A binder for this site on the thermonuclease family protein of Victivallis vadensis faced a mixed chemical problem. Tryptophans and methionines offered greasy surface to cover, while exposed backbone and charged side chains nearby needed polar partners to replace any water displaced from them.

The target sequence was: MLWIHDGDTVSVAAPNGLWFKVRLWGVDAPELDQPGGRDSMMALIRLVGRKQVTIDIKDRDRYGRLVGVIIYRKKDINLEMLKLGQAWYYKQYAPKQKSYAEAEAEAREKRRGLWSESDPVAPWEWRKQQRQKKKPDTPKMERPAGELVKPAA

The starting nanobody was: EVQLVESGGGLVQPGGSLRLSCAASGFTFNVYHMAWFRQAPGKEREFVAESNLFGQVRYGASVVGRFTMSRDDSKNTVYLQMNSLRAEDTAVYYCAARKGGRDDPFDYYWGQGTLVTVSS

Structure prediction before any mutation:
């Protein structure tokens, strides 16, 4: 079972009832508070919500989050997000994916999704801009808390 | 200023039910995932439930089938209906809010907590 965080991150329930996060490999979707973020999340829900999928694991980050490709009925769902104009191709992380580059280029040319707006800001630039608006060394006042990070199966 | 205020905690007998509320203010509610965590004395804070902004809910293994989370975007409020309560559900229950796929604990906004005690 998939639980959708945004247009490029999901959680999967393991058979033991624990959850682990999967970051969609090779793409970067707008943040939820960024223009296009809600639409990108909804697009992923429409593609894979309540569906059984296969996840092709490509990597694991240092926080225990898996990085992978969602496969549904032999379709690469990460690629479909690019075709719909609902995510950027993340070339720095997946530099040899010609099909991803071509899908993003077609979506830009046809002004799909994100590309229908003037001057969409890439998520990595958006995150940089938000950090520059905040003082980097100002700590949040919150209680110490460990979210239980559930092991991946 | 972001604020999350829990209410509805109290003393309840085993097998009983209790409904928690969390009122949110100071942020755009419809771009945050809302969650419930709990912390029993001497234990780490435990994931209970999370609702994404479109109302899809996931549950921690220890509460699935007994707890139901909902959100009311018109009132900027989330609820946790707790049924079939057990002594091990005794904890301080925290409301939390976060954006997107971020998994850094410091990206959460936390409420003050509400105590739930399940005891004969």
């Amino acid at each position: 079972m998939l639980w959708i965080h945004d247009g490029d991150t999901v959680s999967v329930a393991a058979p033991n009832g624990l959850w682990f996060k999967v970051r969609l490999w090779g793409v970067d979707a707008p943040e939820l508070d960024q223009p296009g973020g809600r639409d990108s999340m909804m697009a992923l829900i429409r593609l894979v919500g309540r569906k059984q999928v296969t996840i092709d694991i490509k990597d694991r980050d240092r926080y225990g989050r898996l990085v992978g490709v969602i496969i549904y009925r032999k379709k690469d769902i990460n690629l479909e997000m690019l075709k719909l104009g609902q995510a950027w191709y993340y070339k720095q992380y997946a530099p040899k994916q010609k099909s991803y580059a071509e899908a993003e280029a077609e979506a830009r040319e046809k002004r799909r999704g994100l590309w229908s707006e003037s001057d969409p800001v890439a998520p990595w630039e958006w995150r940089k801009q938000q950090r520059q608006k905040k003082k980097p060394d100002t700590p949040k006042m919150e209680r110490p808390a460990g979210e239980l990070v559930k092991p991946a199966a | 200023e972001v604020q999350l205020v829990e209410s509805g905690g109290g003393l309840v007998q085993p097998g009983g039910s209790l409904r928690l509320s969390c009122a949110a203010s100071g942020f755009t509610f419809n771009v945050y995932h809302m969650a419930w965590f709990r912390q029993a004395p001497g234990k780490e804070r435990e994931f209970v439930a999370e609702s994404n902004l479109f109302g899809q809910v996931r549950y921690g293994a220890s509460v699935v089938g007994r707890f139901t989370m909902s959100r009311d975007d018109s009132k900027n409020t989330v609820y946790l209906q707790m049924n079939s309560l057990r002594a091990e559900d005794t904890a301080v229950y925290y409301c939390a809010a976060r954006k997107g796929g971020r998994d850094d604990p410091f990206d959460y906004y936390w409420g003050q907590g509400t105590l739930v005690t399940v005891s004969s």

All structures and binding outcomes here were computed, and none was checked by experiment. Residues are numbered sequentially along each chain, not by an antibody scheme.

In the starting model, the binder's CDR2 loop laid L53 and F54 against target R38 and M41, while its N52 and Q56 hydrogen-bonded to the backbone of a target strand. Binder R58 rested on target W3 and W19, and R102, in CDR3, formed a salt bridge with target E31. Each variant was made from the parent, meaning the best design up to that point, and compared with it.

## Variant 1

What V31Y+R58S+Y108I produced was far weaker predicted binding. No reliable pose emerged, so only the parent's contacts offered clues. Serine is too short to cover target W3 and W19 as binder R58 had, which was a plausible cost, although the other substitutions could also have contributed.

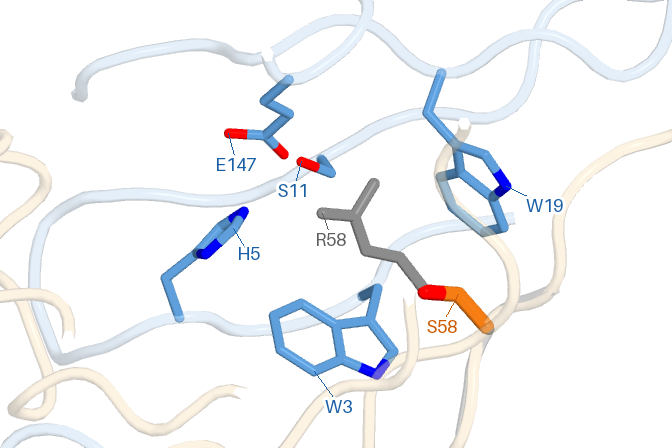
R58S is overlaid on the parent's pose, with the old side chain gray, the new one orange, and target residues including W3 and W19 blue. The close-ups each come from a single predicted structure, whose polar contacts are dashed; the description keeps to bonds found in a majority of the models.

## Variant 2

Under H33Q+F54Y+Q56L+G100R, predicted affinity moved sharply downward, and the binder could not be placed with confidence. Leucine cannot reproduce the side-chain hydrogen bonds from binder Q56 to the backbone of target L2 and I4. F54Y also brought a hydroxyl toward target M41, M42 and I45, a nonpolar patch that may have offered it no partner.

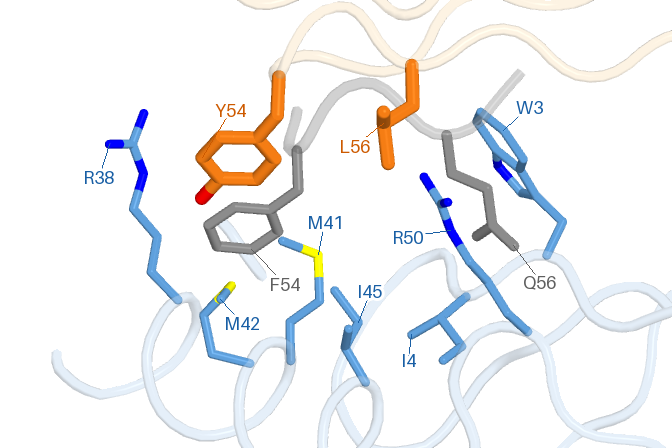
F54Y and Q56L are shown with target W3, I4, M41, M42 and I45.

## Variant 3

With S51V+Q56D+V57L+P105L, the binder was predicted to underperform the parent badly, and its pose was uncertain. Of the replaced residues, only Q56 had engaged the target substantially. Aspartate is shorter than glutamine and lacks its hydrogen-bond donor, so it probably suited the target's backbone less well.

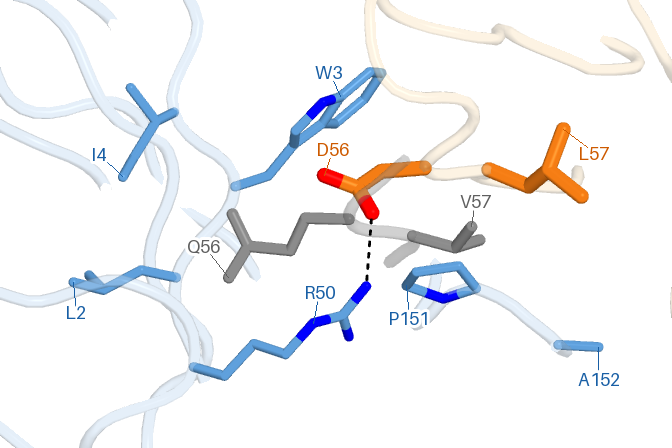
Q56D and V57L appear beside target L2, W3 and I4.

## Variant 4

The Y59R+D103N+F106Y+Y109P variant, set against the parent, was a roughly equivalent binder in the prediction. Binder R59 kept the hydrogen bond to target W19, understandably, since that bond used the binder's backbone. Binder N103 gained contact with target Y63 and R65, and binder Y106 with target M141 and P144, while binder H33 left target L32. The added contacts brought no clear benefit, and the parent was retained.

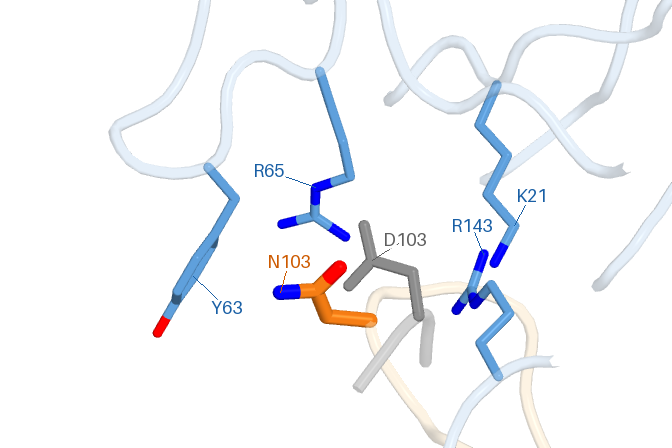
D103N is shown near target Y63 and R65.

## Variant 5

R98W+G100N+D103L produced much weaker computed binding, with no dependable pose. Binder R98 had hydrogen-bonded to target H5 while lying close to the like charge of target K21. Removing such a repulsion can look attractive, but the lost bond, the bulk of tryptophan or the loss of flexible G100 from the binder may have outweighed it.

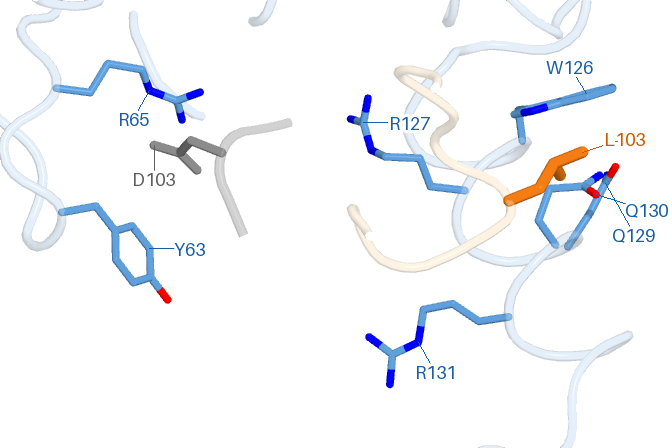
D103L is overlaid on the parent's pose near target Y63, R65 and W126.

## Variant 6

Under N30T+E50T+G100R+D103L, modelled affinity fell steeply, and no convincing complex formed. Binder E50 had lain against target W3, which the shorter threonine might not reach. Binder G100 had only grazed target D6, but replacing glycine restricts a loop's shape even where contact is slight.

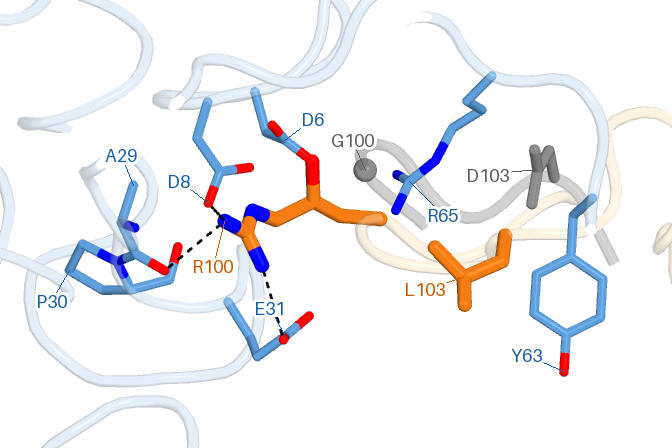
G100R and D103L are drawn with target D6, D8, E31, Y63 and R65.

## Variant 7

Carrying E50G+N52Y+K99R+R102G, the binder fell far short of the parent in predicted binding and had no trustworthy pose. R102G removed the side chain that paired with target E31. N52Y put a large ring where a small amide had bonded to the backbone of target I4. Either could have been damaging.

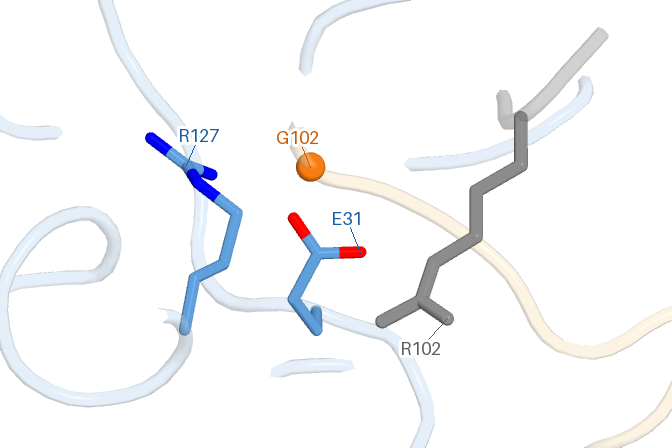
R102G is overlaid on the parent's pose beside target E31 and R127.

## Variant 8

The N30E+N52L+G101S variant was predicted to be a far weaker binder than the parent. Binder L52 still touched target W3 but lost the hydrogen bond to target I4. The pose shifted, and binder Q56 lost its bond to target L2, whereas binder E30 kept the backbone bond to target R38. Because leucine is close to asparagine in size, this suggested that position 52 needed its polar group.

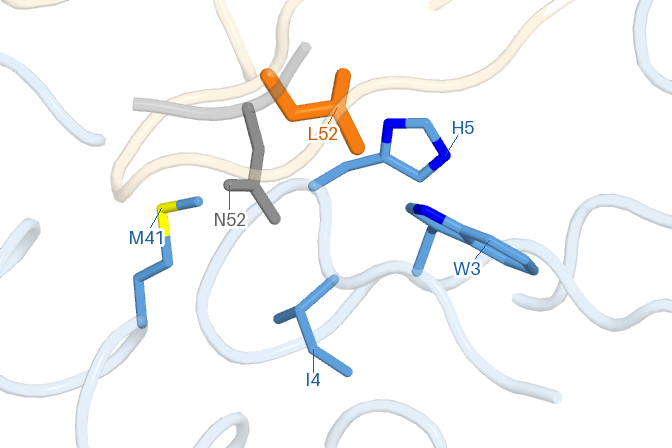
N52L is shown among target W3, I4, H5 and M41.

## Variant 9

What R58N+G100P+Y108H produced was a large loss of predicted binding, leaving the pose unresolved. Binder R58 was again shortened, probably at the expense of its contact with target W3 and W19. Proline in place of glycine may also have forced CDR3 into another shape.

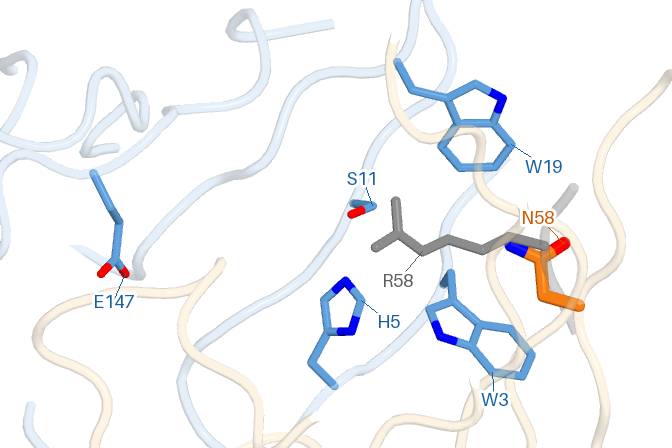
R58N appears with target W3, W19 and E147.

## Variant 10

Under L53F+Y59I+R102L+Y108H, expected affinity dropped sharply, with no credible placement of the binder. Leucine could not preserve the salt bridge from binder R102 to target E31. Phenylalanine may also have been too bulky where binder L53 had fitted against target L32, R38 and M41.

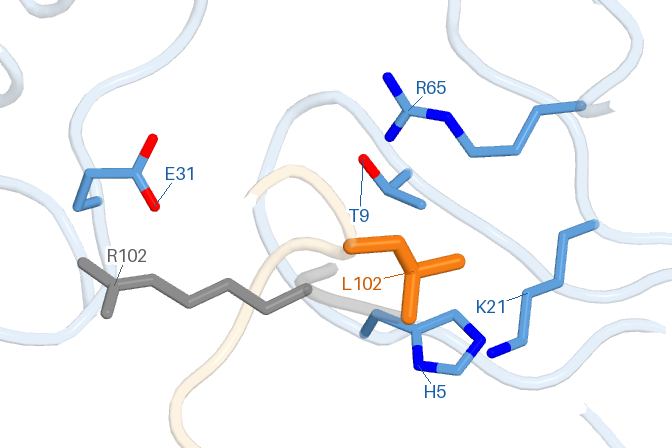
R102L is drawn near target T9, K21 and E31.

## Variant 11

With N30S+H33N+R102K+D104E, the binder was predicted to outperform the parent. Where binder R102 had paired only with target E31, K102 formed salt bridges with target D6, D8 and E31, lay against H5 and T9, and bonded through its backbone to K21. Lysine's compact charged tip may have fitted this acidic cluster better than arginine's broad one. Binder E104 reached target K21 and K150, whereas the shorter aspartate had made no lasting contact.

Binder S30 kept the backbone bond to target R38, but the pose shifted, and binder V31, N33 and R98 gave up contacts. No substitution was tested alone, and all four passed into the new parent.

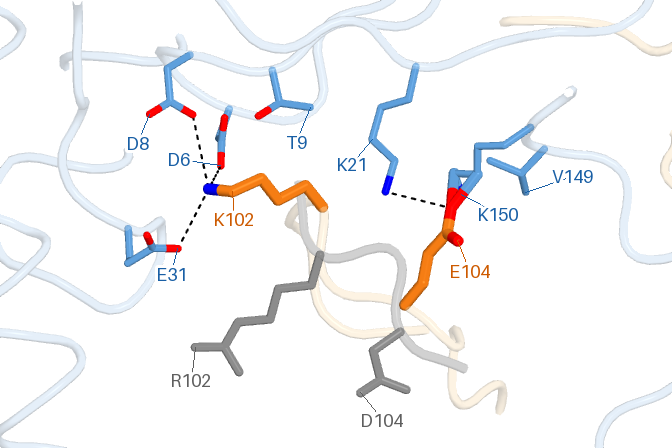
R102K and D104E are shown with target D6, D8, K21, E31 and K150.

## Variant 12

The L53R+R58Y+R98K+Y108I variant, set against this new parent, was a much weaker binder by computation and lacked a reliable pose. Binder R98 and Y108 had made little or no contact, which pointed toward the CDR2 substitutions. L53R put a charge beside nonpolar target L32 and M41, and a rigid tyrosine may not have followed target W3 and W19 as binder R58 had.

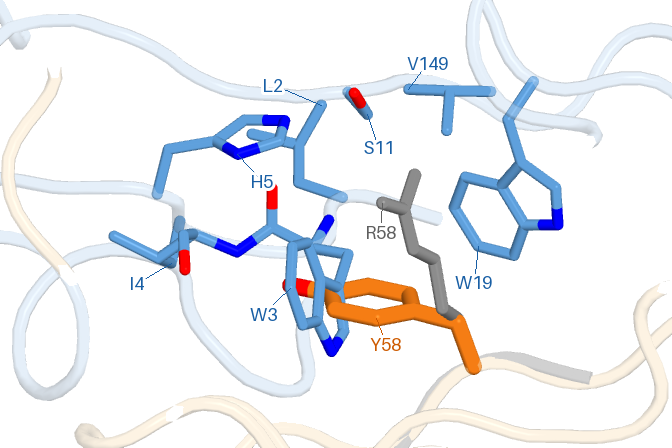
R58Y is overlaid on the parent's pose near target W3 and W19.

## Variant 13

What L53I+F106Y+D107E produced was tighter predicted binding. Binder I53 stayed nonpolar, keeping target L32 and M41 and adding R38. Binder F106 had made a backbone hydrogen bond to target R143. With its added hydroxyl, Y106 instead bonded to target K21 and E147, and it also rested on target P144. Binder E107 lay against target T138 and M141, where aspartate had only brushed target K140.

The pose shifted, bringing binder Y108 onto target P144 too. F106Y had also been part of variant 4 without a net gain, so any benefit from it may have depended on its surroundings. All three substitutions were carried forward.

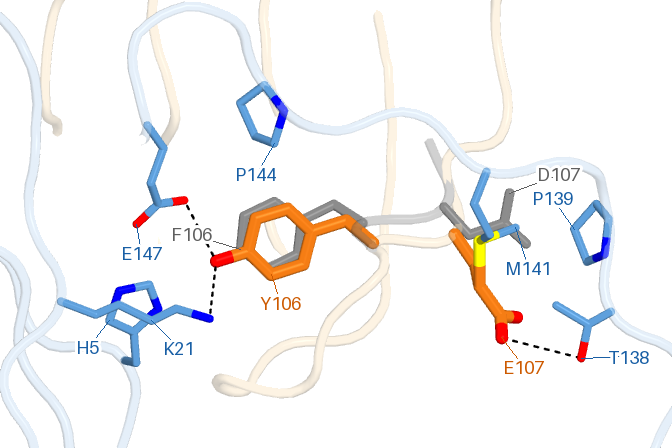
F106Y and D107E appear with target K21, T138, M141, P144 and E147.

## Variant 14

Under N52I+I53M+Y59R+G101A, predicted affinity moved far downward, and the pose became uncertain. Y59R had been tolerated in variant 4, making it a less likely cause. N52I, like N52L before it, removed the amide that bonded to the backbone of target I4.

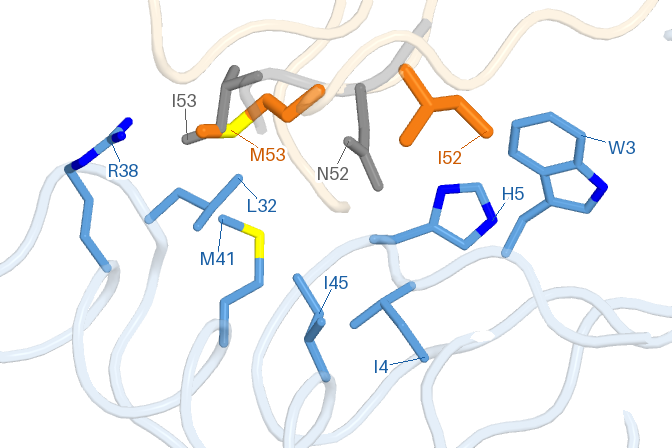
N52I and I53M are drawn with target W3, I4, L32 and M41.

## Variant 15

With S51W+R58Q+Y108N, the modelled binder greatly underperformed the parent and found no convincing pose. Binder R58 by now paired with target E147 as well as covering the tryptophans, and neutral glutamine could not keep that salt bridge. Y108N removed a ring from target P144, while S51W may have crowded CDR2.

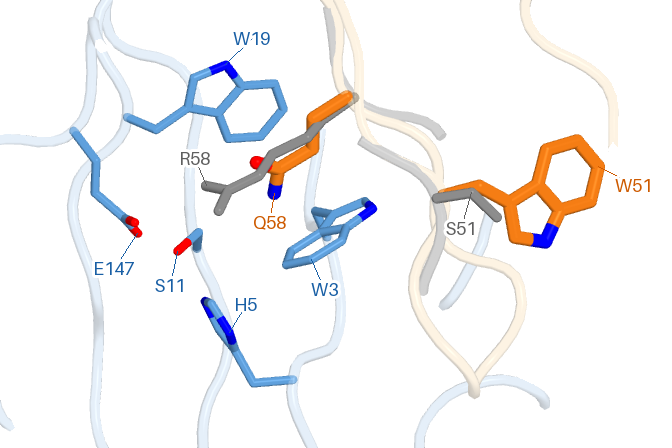
R58Q and S51W are overlaid on the parent's pose near target W3, W19 and E147.

## Variant 16

The V31S+F54L+G100A+E104D variant was predicted to be a weaker binder than the parent. Binder L54 retained target M41, M42 and I45 but lost R38. Binder D104, a methylene shorter than glutamate, no longer paired with target K21. In the shifted pose, binder K102 also lost its contacts with target H5, D6 and K21, suggesting that these CDR3 interactions depended on one another.

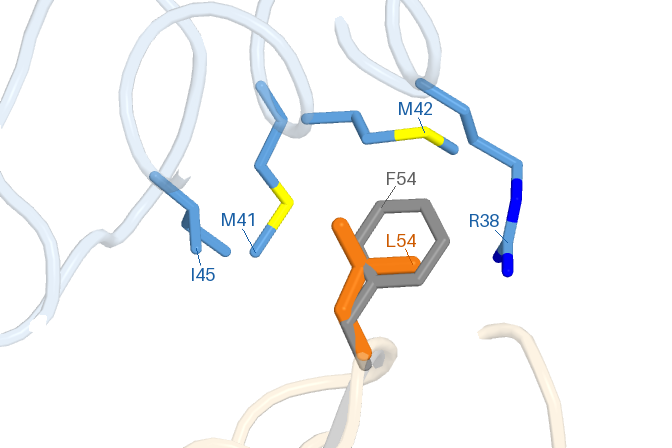
F54L is shown against target R38, M41, M42 and I45.

## Variant 17

S30A+N52D+F54Y+P105T produced far weaker expected binding, without a dependable complex. Aspartate matches the shape of binder N52 but cannot donate a hydrogen bond to the backbone of target I4. F54Y again brought a hydroxyl toward the target's methionines, and the two possible costs could not be separated.

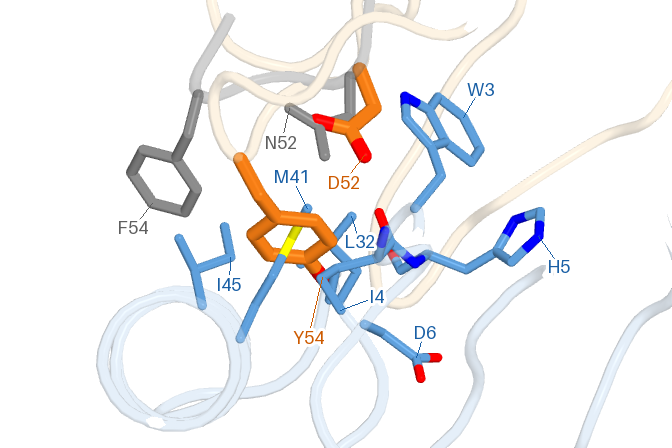
F54Y and N52D are overlaid on the parent's pose with target W3, I4, M41 and I45.

## Variant 18

Under R58H+G100R+E104D+Y106T, computed affinity declined steeply, and the binder could not be reliably positioned. Binder R58, E104 and Y106 had together engaged target K21 and E147. Shortening all three probably dismantled that network, although the lost glycine may also have mattered.

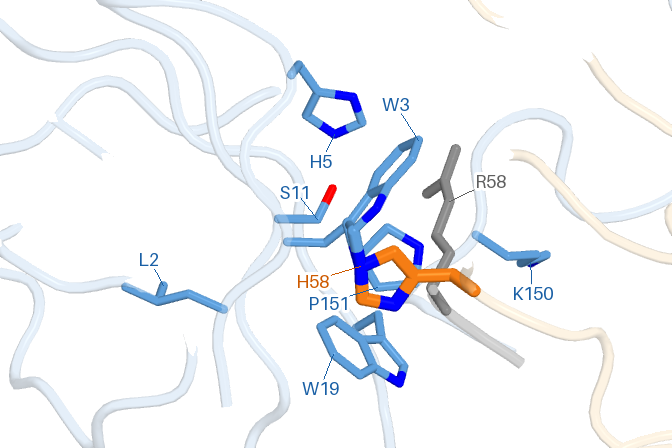
R58H appears beside target W3, H5 and W19.

## What the predictions favored

The best design overall was variant 13, which carried N30S+H33N+L53I+R102K+D104E+F106Y+D107E. It had a confidently modelled interface and was predicted to bind better than the start.

Its sequence was: EVQLVESGGGLVQPGGSLRLSCAASGFTFSVYNMAWFRQAPGKEREFVAESNIFGQVRYGASVVGRFTMSRDDSKNTVYLQMNSLRAEDTAVYYCAARKGGKDEPYEYYWGQGTLVTVSS

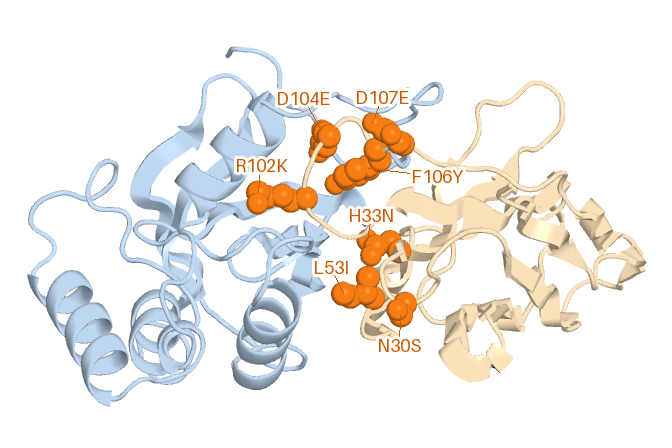
The final complex is shown with the target pale blue, the binder pale orange and the side chains that differ from the start as orange spheres.

Because substitutions always came in groups, the preferences at single positions remained inferences. In CDR2, the predictions favored amides at binder 52 and 56 to bond with the backbone around target W3. They favored an aliphatic residue at binder 53 and phenylalanine at 54 against the target's methionine-bearing helix, and arginine at binder 58 across target W3, W19 and E147.

In CDR3, they favored lysine at binder 102 for target D6, D8 and E31, glutamate at binder 104 for target K21, and tyrosine at binder 106 for target K21 and E147. Binder E107 and Y108 added packing along the target loop from T138 to P144.

The changes to avoid were those that recurred in variants with weaker predicted binding: replacing binder N52, Q56, R58 or G100, adding a hydroxyl at 54, removing the positive charge at 102, and shortening the acid at 104.